Interviewer: The target is the DUF6898 domain-containing protein from Parvibaculaceae, and its sequence is MVGSRKPSGNASTERVYFEFVPRGAYVKVSAVHEGTGTEVSIVGDARVTEADLKRIALRKLEKALADLPKKRR
The starting design is an antibody Fv, with its heavy chain (HC) and light chain (LC) each numbered sequentially: VH: QVQLPESGPRLVKPSETLSLTCSVSGEPINNIYIYWTWIRQHPGKGLEWIGNIDFEGDTKYSPSLKTRLTISIDTSKNQFYLRLNSATAADTAVYYCARFHLKENEDGVLVLKLDVWGQGTTVTVSS VL: DIVMTQSPLSLPVTPGEPASISCRSSQSRLNGYGKLLPDWYLQKPGQSPQLLIYLASNRFSGVPDRFSGSGSGTYFTLKISRVEAEDVGVYYCMQGLRRRATFGQGTKVEIK

The two are predicted to dock like this:
């Protein structure tokens, strides 16, 4: 079974894509920042809403983006 | 050592507002992974979920109480609150605050758990 | 709405013997996708509820291994392999879904 891809974001350069792959009682959620190609994932309880899982995956992505060592200015 | 003491008046008159405070200690209330929850238990009965609030103020309420219910949060005081308007004798119960926590297991998997409970406070609605 | 139905509602036990409590859910899946697995709680006399088992079969931290959970679909079981006197109280199954918690009616376990 393959999860679906859902674009999320407010602008083309800040666009974040999400992918949800359900696995029984759990779901894997991937978040990809379009501009940098940075990807993170979480595995979470399937009983949690999609919105809450997106929020958590996005926070993890934002931290990963902030930790990139170059080109901020 | 997260603790969730409940406080507020033990006696509420009918038609008045039932108001309780949960004072969170041992961790900041400002946590993306937690839904701060109210649950009650009527005399001799089982547990009834009332509702919860996240640190941004987003709420979910029990449909049976929604029209009378307000849950609020003050992150600067590390507290969240229950207000139930137009109290009746049917609102007499032990009230618990609890932590509905989306927490990583040792495998890195986020699992939703109602894992920490306050000691409970009895509220009686009576003339 | 999900309904959680426990059986039995009262369970007299003898220390040292096994005990079993069942829980039936009115719903097994969310929109045909994720499985809905319950959690189990114990409320000892005069105490707040405490988490025992989450997602049907996982013991919470500090819970003795005499407690176990199993089941799938809509039917779930909590077992105590050897009941101790400290295990008395009311046991609840609970389904957490979309921030809501739905409890069964409770099963009162007491010494014969």
């Amino acid at each position: 079974m393959v999860g679906s891809r859902k674009p999320s974001g407010n602008a083309s350069t800040e666009r974040v894509y999400f992918e949800f792959v359900p696995r029984g009682a759990y779901v894997k959620v991937s978040a990809v920042h379009e501009g940098t190609g940075t990807e993170v994932s979480i595995v979470g309880d399937a009983r949690v809403t999609e919105a809450d899982l997106k929020r958590i995956a996005l926070r993890k992505l934002e931290k990963a983006l902030a930790d990139l060592p170059k080109k901020r200015r | 050592q997260v603790q969730l003491p409940e406080s507020g008046p033990r006696l509420v008159k009918p038609s008045e507002t039932l108001s309780l405070t949960c004072s969170v200690s041992g961790e900041p209330i400002n946590n993306i992974y937690i839904y701060w929850t109210w649950i009650r238990q009527h005399p001799g009965k089982g547990l009834e979920w009332i509702g919860n609030i996240d640190f941004e103020g987003d709420t979910k309420y029990s449909p049976s109480l929604k029209t009378r219910l307000t849950i609020s949060i003050d992150t600067s005081k590390n507290q969240f609150y229950l207000r139930l308007n137009s109290a009746t004798a049917a609102d007499t119960a032990v009230y618990y605050c609890a932590r509905f926590h989306l927490k990583e297991n040792e495998d890195g998997v986020l699992v939703l758990k109602l894992d920490v409970w306050g000691q409970g406070t009895t509220v009686t609605v009576s003339s | 709405d999900i309904v959680m139905t426990q059986s039995p509602l009262s369970l007299p036990v003898t220390p040292g013997e096994p005990a079993s409590i069942s829980c039936r859910s009115s719903q097994s899946r969310l929109n045909g996708y994720g499985k809905l697995l319950p959690d189990w709680y114990l409320q000892k006399p005069g105490q707040s509820p405490q988490l025992l088992i989450y997602l049907a079969s996982n013991r919470f931290s500090g819970v003795p291994d005499r407690f176990s959970g199993s089941g799938s679909g809509t039917y779930f079981t909590l077992k105590i392999s050897r009941v101790e006197a400290e295990d008395v109280g009311v046991y609840y199954c609970m389904q957490g879904l979309r921030r809501r918690a739905t409890f069964g009616q409770g099963t009162k376990v007491e010494i014969k």
All structures and binding effects here are computed estimates, and none has been tested in the lab. The first candidate carries HC I32→Y, in CDR-H1. How does it fare?

Designer: The mutation is predicted to be harmless, neither helping nor hurting, so the template stays as it is. I32 packs against the target's R55 and R59, and its backbone hydrogen-bonds to R55. Y32 keeps the packing and swaps that bond for one to R59. The two sets of contacts look roughly equivalent, which fits the flat result.

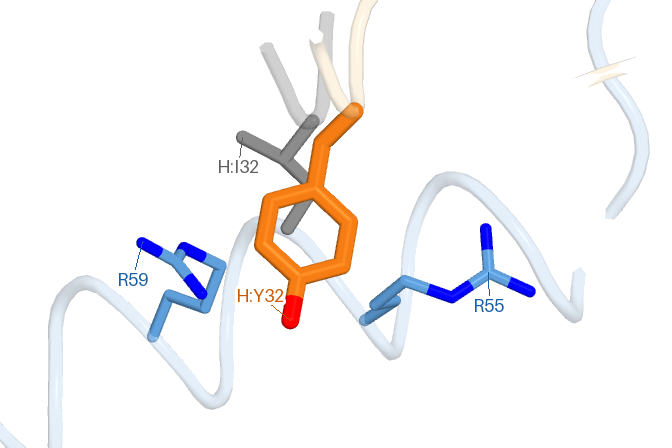
HC I32→Y beside target residues R55 and R59, with the old side chain in gray, the new one in orange and the target in blue. Dashes in these pictures mark polar contacts in a single prediction; the text goes by what most predictions agree on, which may be fewer bonds.

Interviewer: The next candidate pairs HC Y33→S, in CDR-H1, with LC Q95→D, in CDR-L3. What happens?

Designer: It is less likely to bind, by the model, and the template is kept. Y33 packs on the target's I56, while Q95 only grazes R47. Neither replacement is placed confidently. Serine is small and polar, so it probably covers I56 poorly, but with two mutations together the blame can't be assigned.

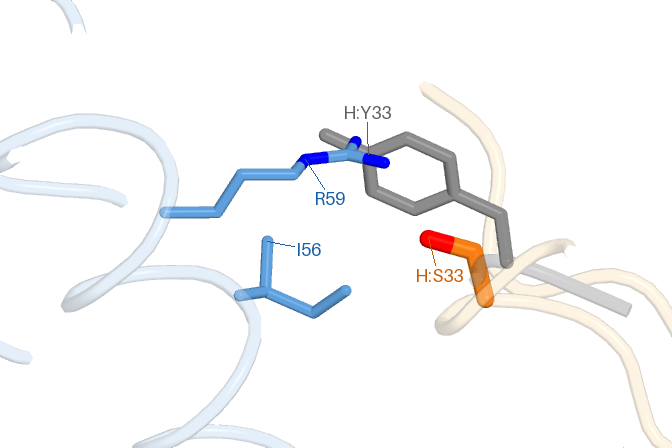
HC Y33→S near target residues I56 and R59.

Interviewer: Now HC L102→P, in CDR-H3.

Designer: Predicted affinity falls sharply, and the mutation is dropped. L102 packs on V48 and I56 of the target, a greasy contact. The modeled proline has no reliable position there. It is smaller than leucine and restricts the backbone, so it likely fills the space less well.

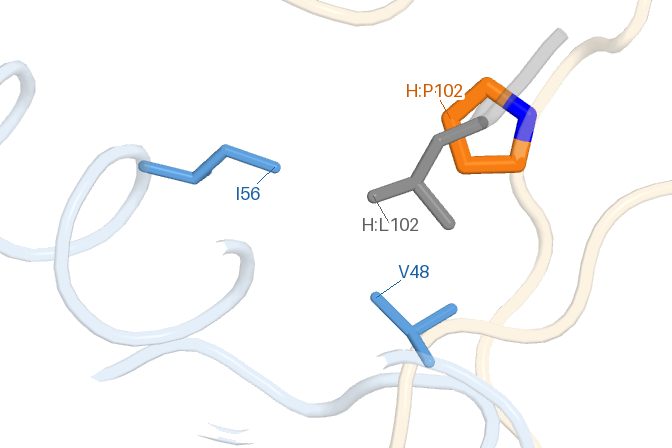
HC L102→P laid onto the earlier design's pose, with target residues V48 and I56.

Interviewer: And HC L110→K, also in CDR-H3?

Designer: That is a large predicted loss, so L110 remains. Its side chain packs on the target's I42, and its backbone pairs with the backbones of V43 and D45. With lysine, none of this is modeled confidently. A charged side chain is probably a poor partner for oily I42.

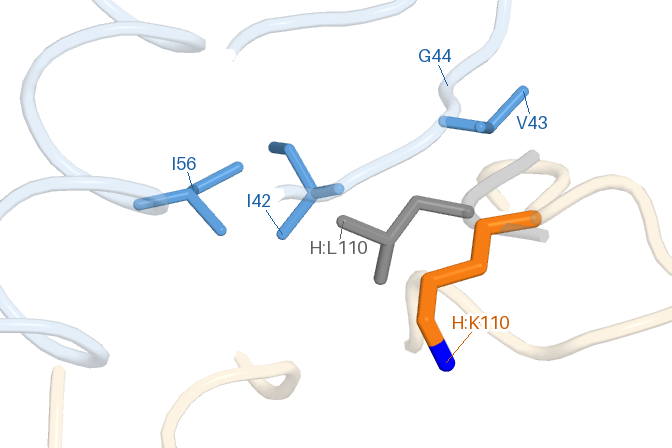
HC L110→K near target residues I42, V43, G44 and I56.

Interviewer: The following candidate combines HC L102→A, in CDR-H3, with LC L55→I, in CDR-L2.

Designer: The pair is expected to hurt binding badly, and neither mutation is carried forward. L102 covers V48 and I56, and LC L55 packs on the target's Y26 and R47. Both replacements lack a trustworthy placement. Alanine gives up much of leucine's bulk, whereas isoleucine is the same size with a different shape. How much each contributes is unknown.

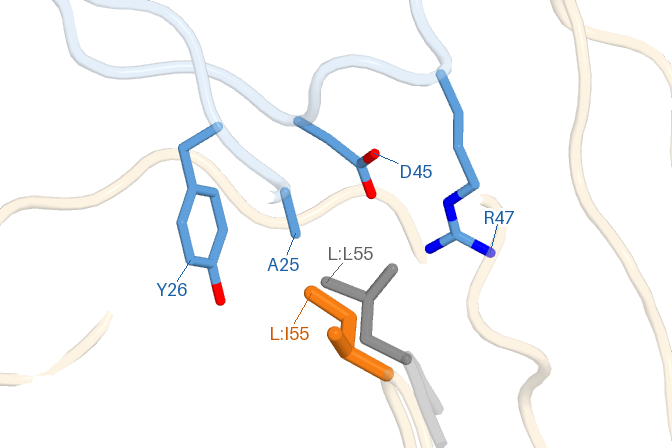
LC L55→I near target residues A25, Y26, D45 and R47.

Interviewer: What about HC L102→F together with LC L30→M, in CDR-L1?

Designer: Predicted to be harmful, though less severely than the previous pair, and the template doesn't change. L102 again starts with its packing on V48 and I56, and L30 makes only slight contact with the target's A46. Neither new side chain is confidently positioned. Phenylalanine may be too bulky for the leucine's place, but this candidate can't separate the two mutations.

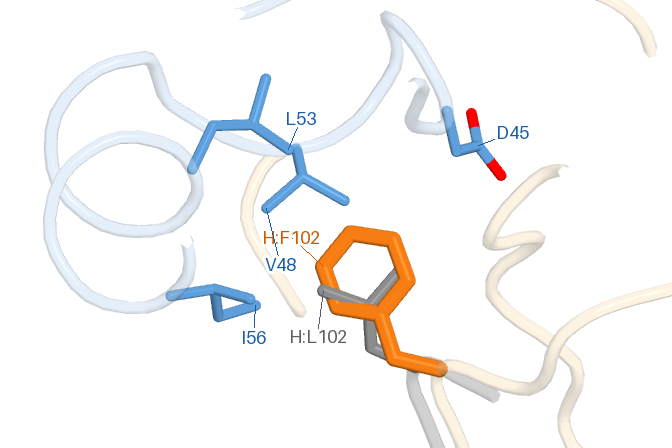
HC L102→F near target residues D45, V48, L53 and I56.

Interviewer: Next come HC V109→P, in CDR-H3, and LC K35→E, in CDR-L1.

Designer: The combination makes no real difference to predicted binding, so neither is adopted. P109 still packs on the target's Y26 and V43, as V109 does. E35 keeps the backbone bond to G24 but loses the packing there. Elsewhere, HC E56 gains a salt bridge with R59, while HC I32 loses its backbone bond to R55. These gains and losses may offset each other, and the pair alone can't say whether one mutation masks the other.

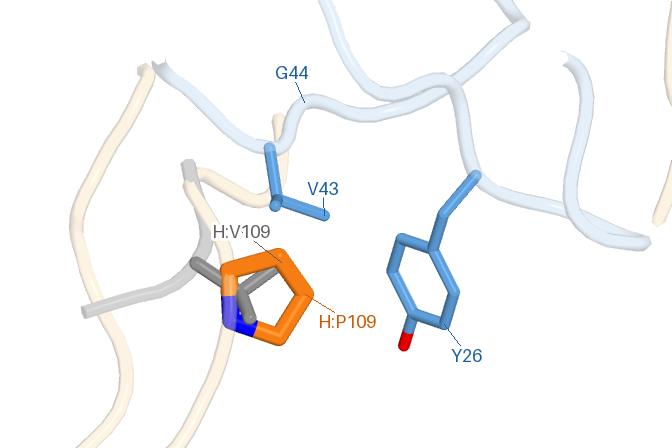
HC V109→P near target residues Y26, V43 and G44.

Interviewer: Then LC L37→K, in CDR-L1.

Designer: A severe predicted loss; L37 is retained. The leucine packs on the target's A25, and its backbone hydrogen-bonds to R47. Lysine has no confident pose to compare. It brings a positive charge close to positively charged R47 and removes a greasy contact, and either could plausibly hurt.

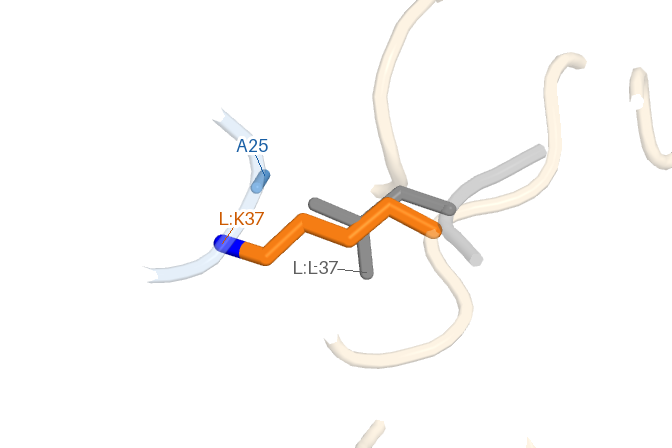
LC L37→K near target residue A25.

Interviewer: The same position changes again, this time LC L37→F with LC D39→N, both in CDR-L1.

Designer: By the model, this candidate is far less likely to bind, and the template stands. Besides L37's contacts with A25 and R47, the original has a salt bridge from D39 to R47. Neither F37 nor N39 is placed with confidence. Asparagine has no charge to offer the arginine, which may matter, but the pair doesn't show which change does the damage.

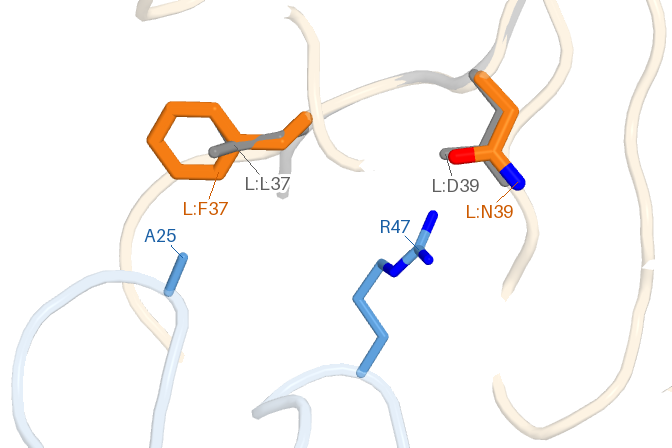
LC L37→F and D39→N laid onto the earlier design's pose, with target residues A25 and R47.

Interviewer: Back to CDR-H1, with HC I32→L.

Designer: Predicted affinity barely moves, and isoleucine stays in the template. L32 still packs on the target's R59 but loses both the packing on R55 and the backbone bond to it. Since tyrosine is also neutral here, this position appears to tolerate different side chains.

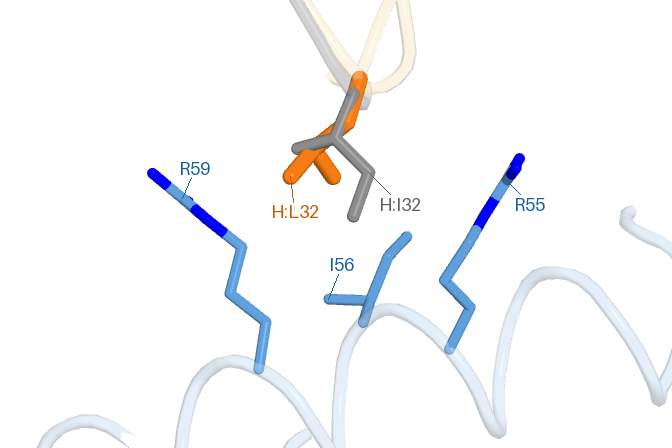
HC I32→L near target residues R55, I56 and R59.

Interviewer: Now HC L102→D, in CDR-H3, alongside LC L36→G, in CDR-L1.

Designer: The predicted loss is large, and both mutations are left out. L102 has its usual contacts with V48 and I56, and L36 only skims R47. Neither replacement is confidently posed. A charged aspartate is likely to suit the target's oily V48 and I56 badly, though the glycine change may contribute too.

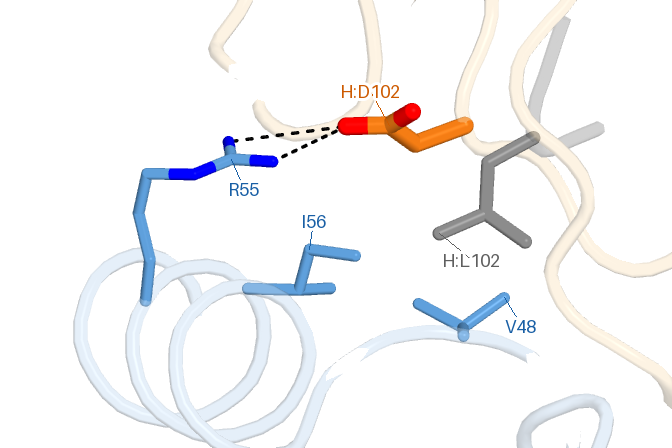
HC L102→D near target residues V48, R55 and I56.

Interviewer: LC K35→E comes up on its own, in CDR-L1.

Designer: Alone, it is predicted to be helpful, and it becomes part of the template. E35 keeps K35's backbone pairing with G24 and its packing there, and also reaches the target's A25. HC I32 loses its backbone bond to R55. The extra contact is small and no new salt bridge appears, so the contacts only partly explain the gain. Because the earlier pairing with HC V109→P shows no such benefit, that proline probably cancels it.

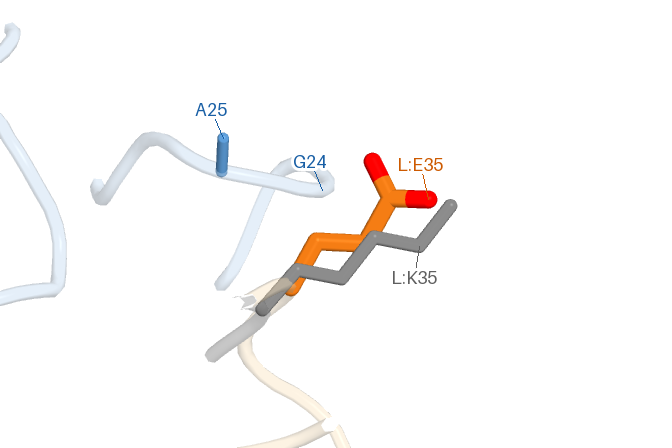
LC K35→E near target residues G24 and A25.

Interviewer: With E35 in the template, the next candidate adds LC L55→F, in CDR-L2, and LC G96→R, in CDR-L3.

Designer: Binding is expected to suffer heavily, so the template keeps L55 and G96. L55 packs on the target's Y26 and R47, while G96 just touches R47. Neither new residue has a dependable pose. R96 would put a second positive charge near R47, a plausible source of repulsion, but the larger F55 could also be at fault.

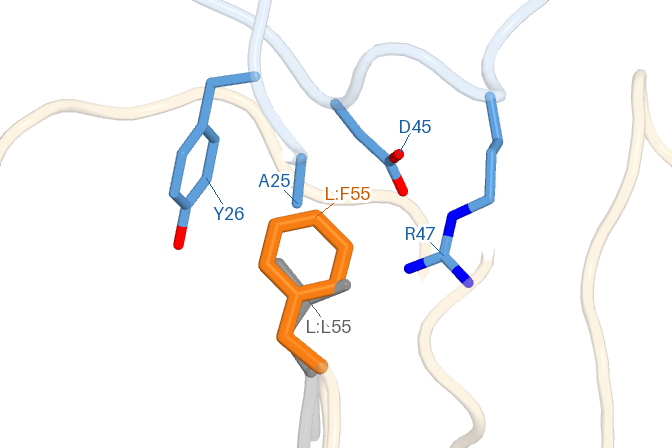
LC L55→F near target residues A25, Y26, D45 and R47.

Interviewer: HC L102→F is now tried by itself, in CDR-H3.

Designer: Still a predicted loss, and L102 stays. This time the phenylalanine is placed confidently, and it packs on V48 and I56 just as leucine does. The contact list therefore doesn't explain the drop. Excess bulk is one possibility, and the result shows that phenylalanine is unfavorable here even without a partner mutation.

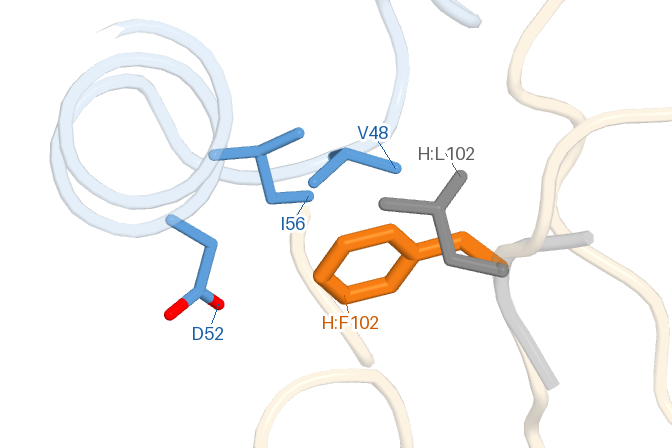
HC L102→F near target residues V48, D52 and I56.

Interviewer: The following candidate brings LC Y33→F, in CDR-L1, and LC R98→N, in CDR-L3.

Designer: The pair is more likely to bind, by the model, and both mutations enter the template. F33 packs on the target's P22, as Y33 does. N98 likewise keeps R98's backbone pairing with R47 and its packing on T49. With contacts unchanged, one plausible reason is that losing R98 removes a positive charge near R47. The two effects aren't separated.

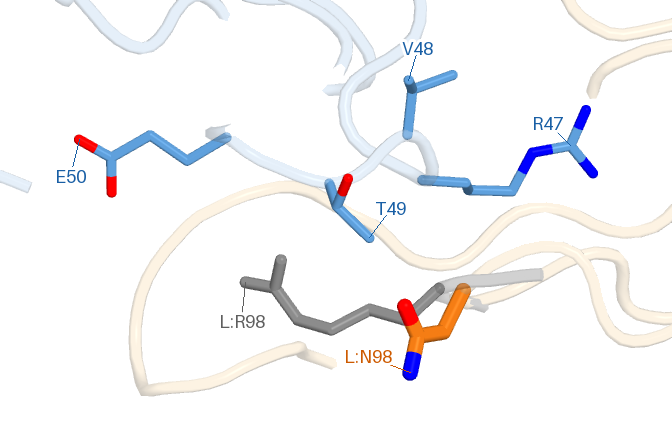
LC R98→N near target residues R47, V48, T49 and E50.

Interviewer: On that updated template, what do HC L110→K, in CDR-H3, and LC F33→Y, in CDR-L1, do?

Designer: They bring a large predicted loss, so L110 and F33 are kept. K110 is placed confidently here and retains the backbone pairing with V43 and D45, but its side chain trades I42 for I56. Y33 gives up its packing on P22 for faint touches on G24, A46 and E50. Lysine also fails alone at 110, so it is probably a major part of the problem, with its charge poorly matched to an oily surface.

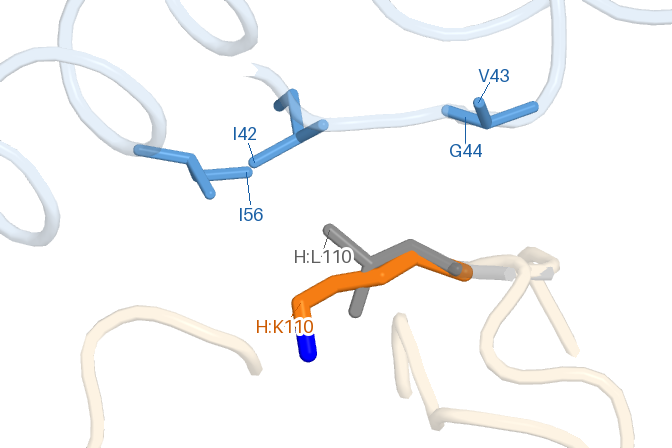
HC L110→K near target residues I42, V43, G44 and I56.

Interviewer: Next, LC G34→K, in CDR-L1, with LC G96→F, in CDR-L3.

Designer: A predicted gain, and the template takes both. Each glycine barely meets the target, G34 at G24 and G96 at R47. K34 now packs on A46, and F96 packs on R47. Added contact where there was little is a reasonable explanation, and an aromatic ring can sit well against arginine. The share owed to each mutation remains unknown.

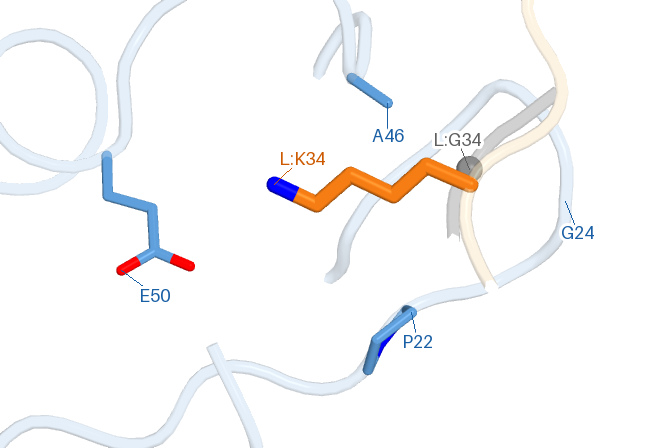
LC G34→K near target residues P22, G24, A46 and E50.

Interviewer: And LC D39→N alone, in CDR-L1?

Designer: Predicted affinity falls steeply, and D39 remains. Asparagine still hydrogen-bonds to the target's R47, but the salt bridge is gone. On the heavy chain, L102 gains packing on I56, while Y35 loses packing on D52 and E56 loses its salt bridge with R55. The lost negative charge opposite R47 is the likeliest reason.

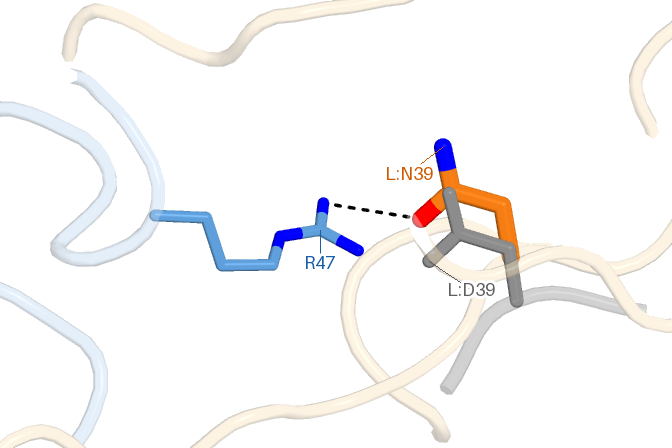
LC D39→N near target residue R47.

Interviewer: Which design is the overall best, then?

Designer: It is the template with five light-chain mutations: Y33→F, G34→K, K35→E, G96→F and R98→N. It is predicted to bind far better than the starting design, and its heavy chain is unchanged. Its sequence is VH: QVQLPESGPRLVKPSETLSLTCSVSGEPINNIYIYWTWIRQHPGKGLEWIGNIDFEGDTKYSPSLKTRLTISIDTSKNQFYLRLNSATAADTAVYYCARFHLKENEDGVLVLKLDVWGQGTTVTVSS VL: DIVMTQSPLSLPVTPGEPASISCRSSQSRLNGFKELLPDWYLQKPGQSPQLLIYLASNRFSGVPDRFSGSGSGTYFTLKISRVEAEDVGVYYCMQFLNRRATFGQGTKVEIK

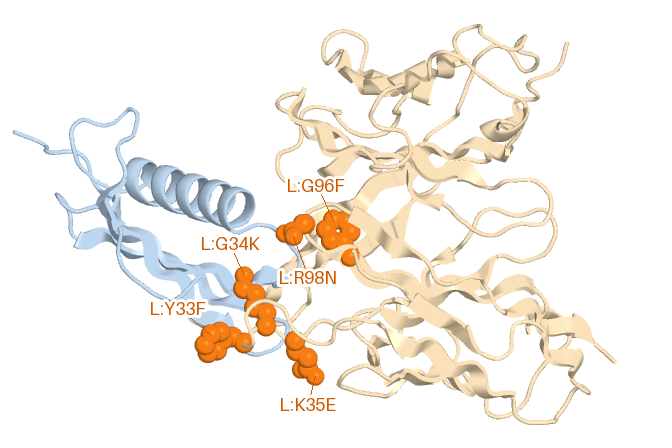
The whole final complex, with the target in pale blue, the binder in pale orange and the side chains that differ from the start as orange spheres.

Interviewer: What does this target want from a binder?

Designer: The predictions favor an oily heavy-chain loop. At HC 102, facing V48 and I56, leucine is preferred: proline and phenylalanine each lose alone, and alanine and aspartate lose in pairs. HC 110 also favors leucine against I42, since lysine fails both alone and in a pair. HC 32 is forgiving, with isoleucine, leucine and tyrosine about equal. HC Y33 seems worth keeping, but its only test is paired.

On the light chain, the target's R47 is central. The predictions favor a true negative charge at LC 39, as asparagine's hydrogen bond doesn't make up for the lost salt bridge. LC 37 favors leucine over lysine, while phenylalanine there is tested only beside D39→N. LC L55 looks like a sound choice against Y26 and R47, though both alternatives are tested only in pairs.

Glutamate at LC 35 is favored on its own evidence. F33 with N98, and K34 with F96, are favored only as pairs. What to avoid is a charge against the oily patch at V48, I56 and I42, or extra positive charge crowding R47. That isn't a ban on lysine, since K34 sits in the best design. HC Y35, D54, E56 and L112 also line the modeled interface, with E56 forming a salt bridge to R55, but they are never varied, so their importance is an inference from contacts alone.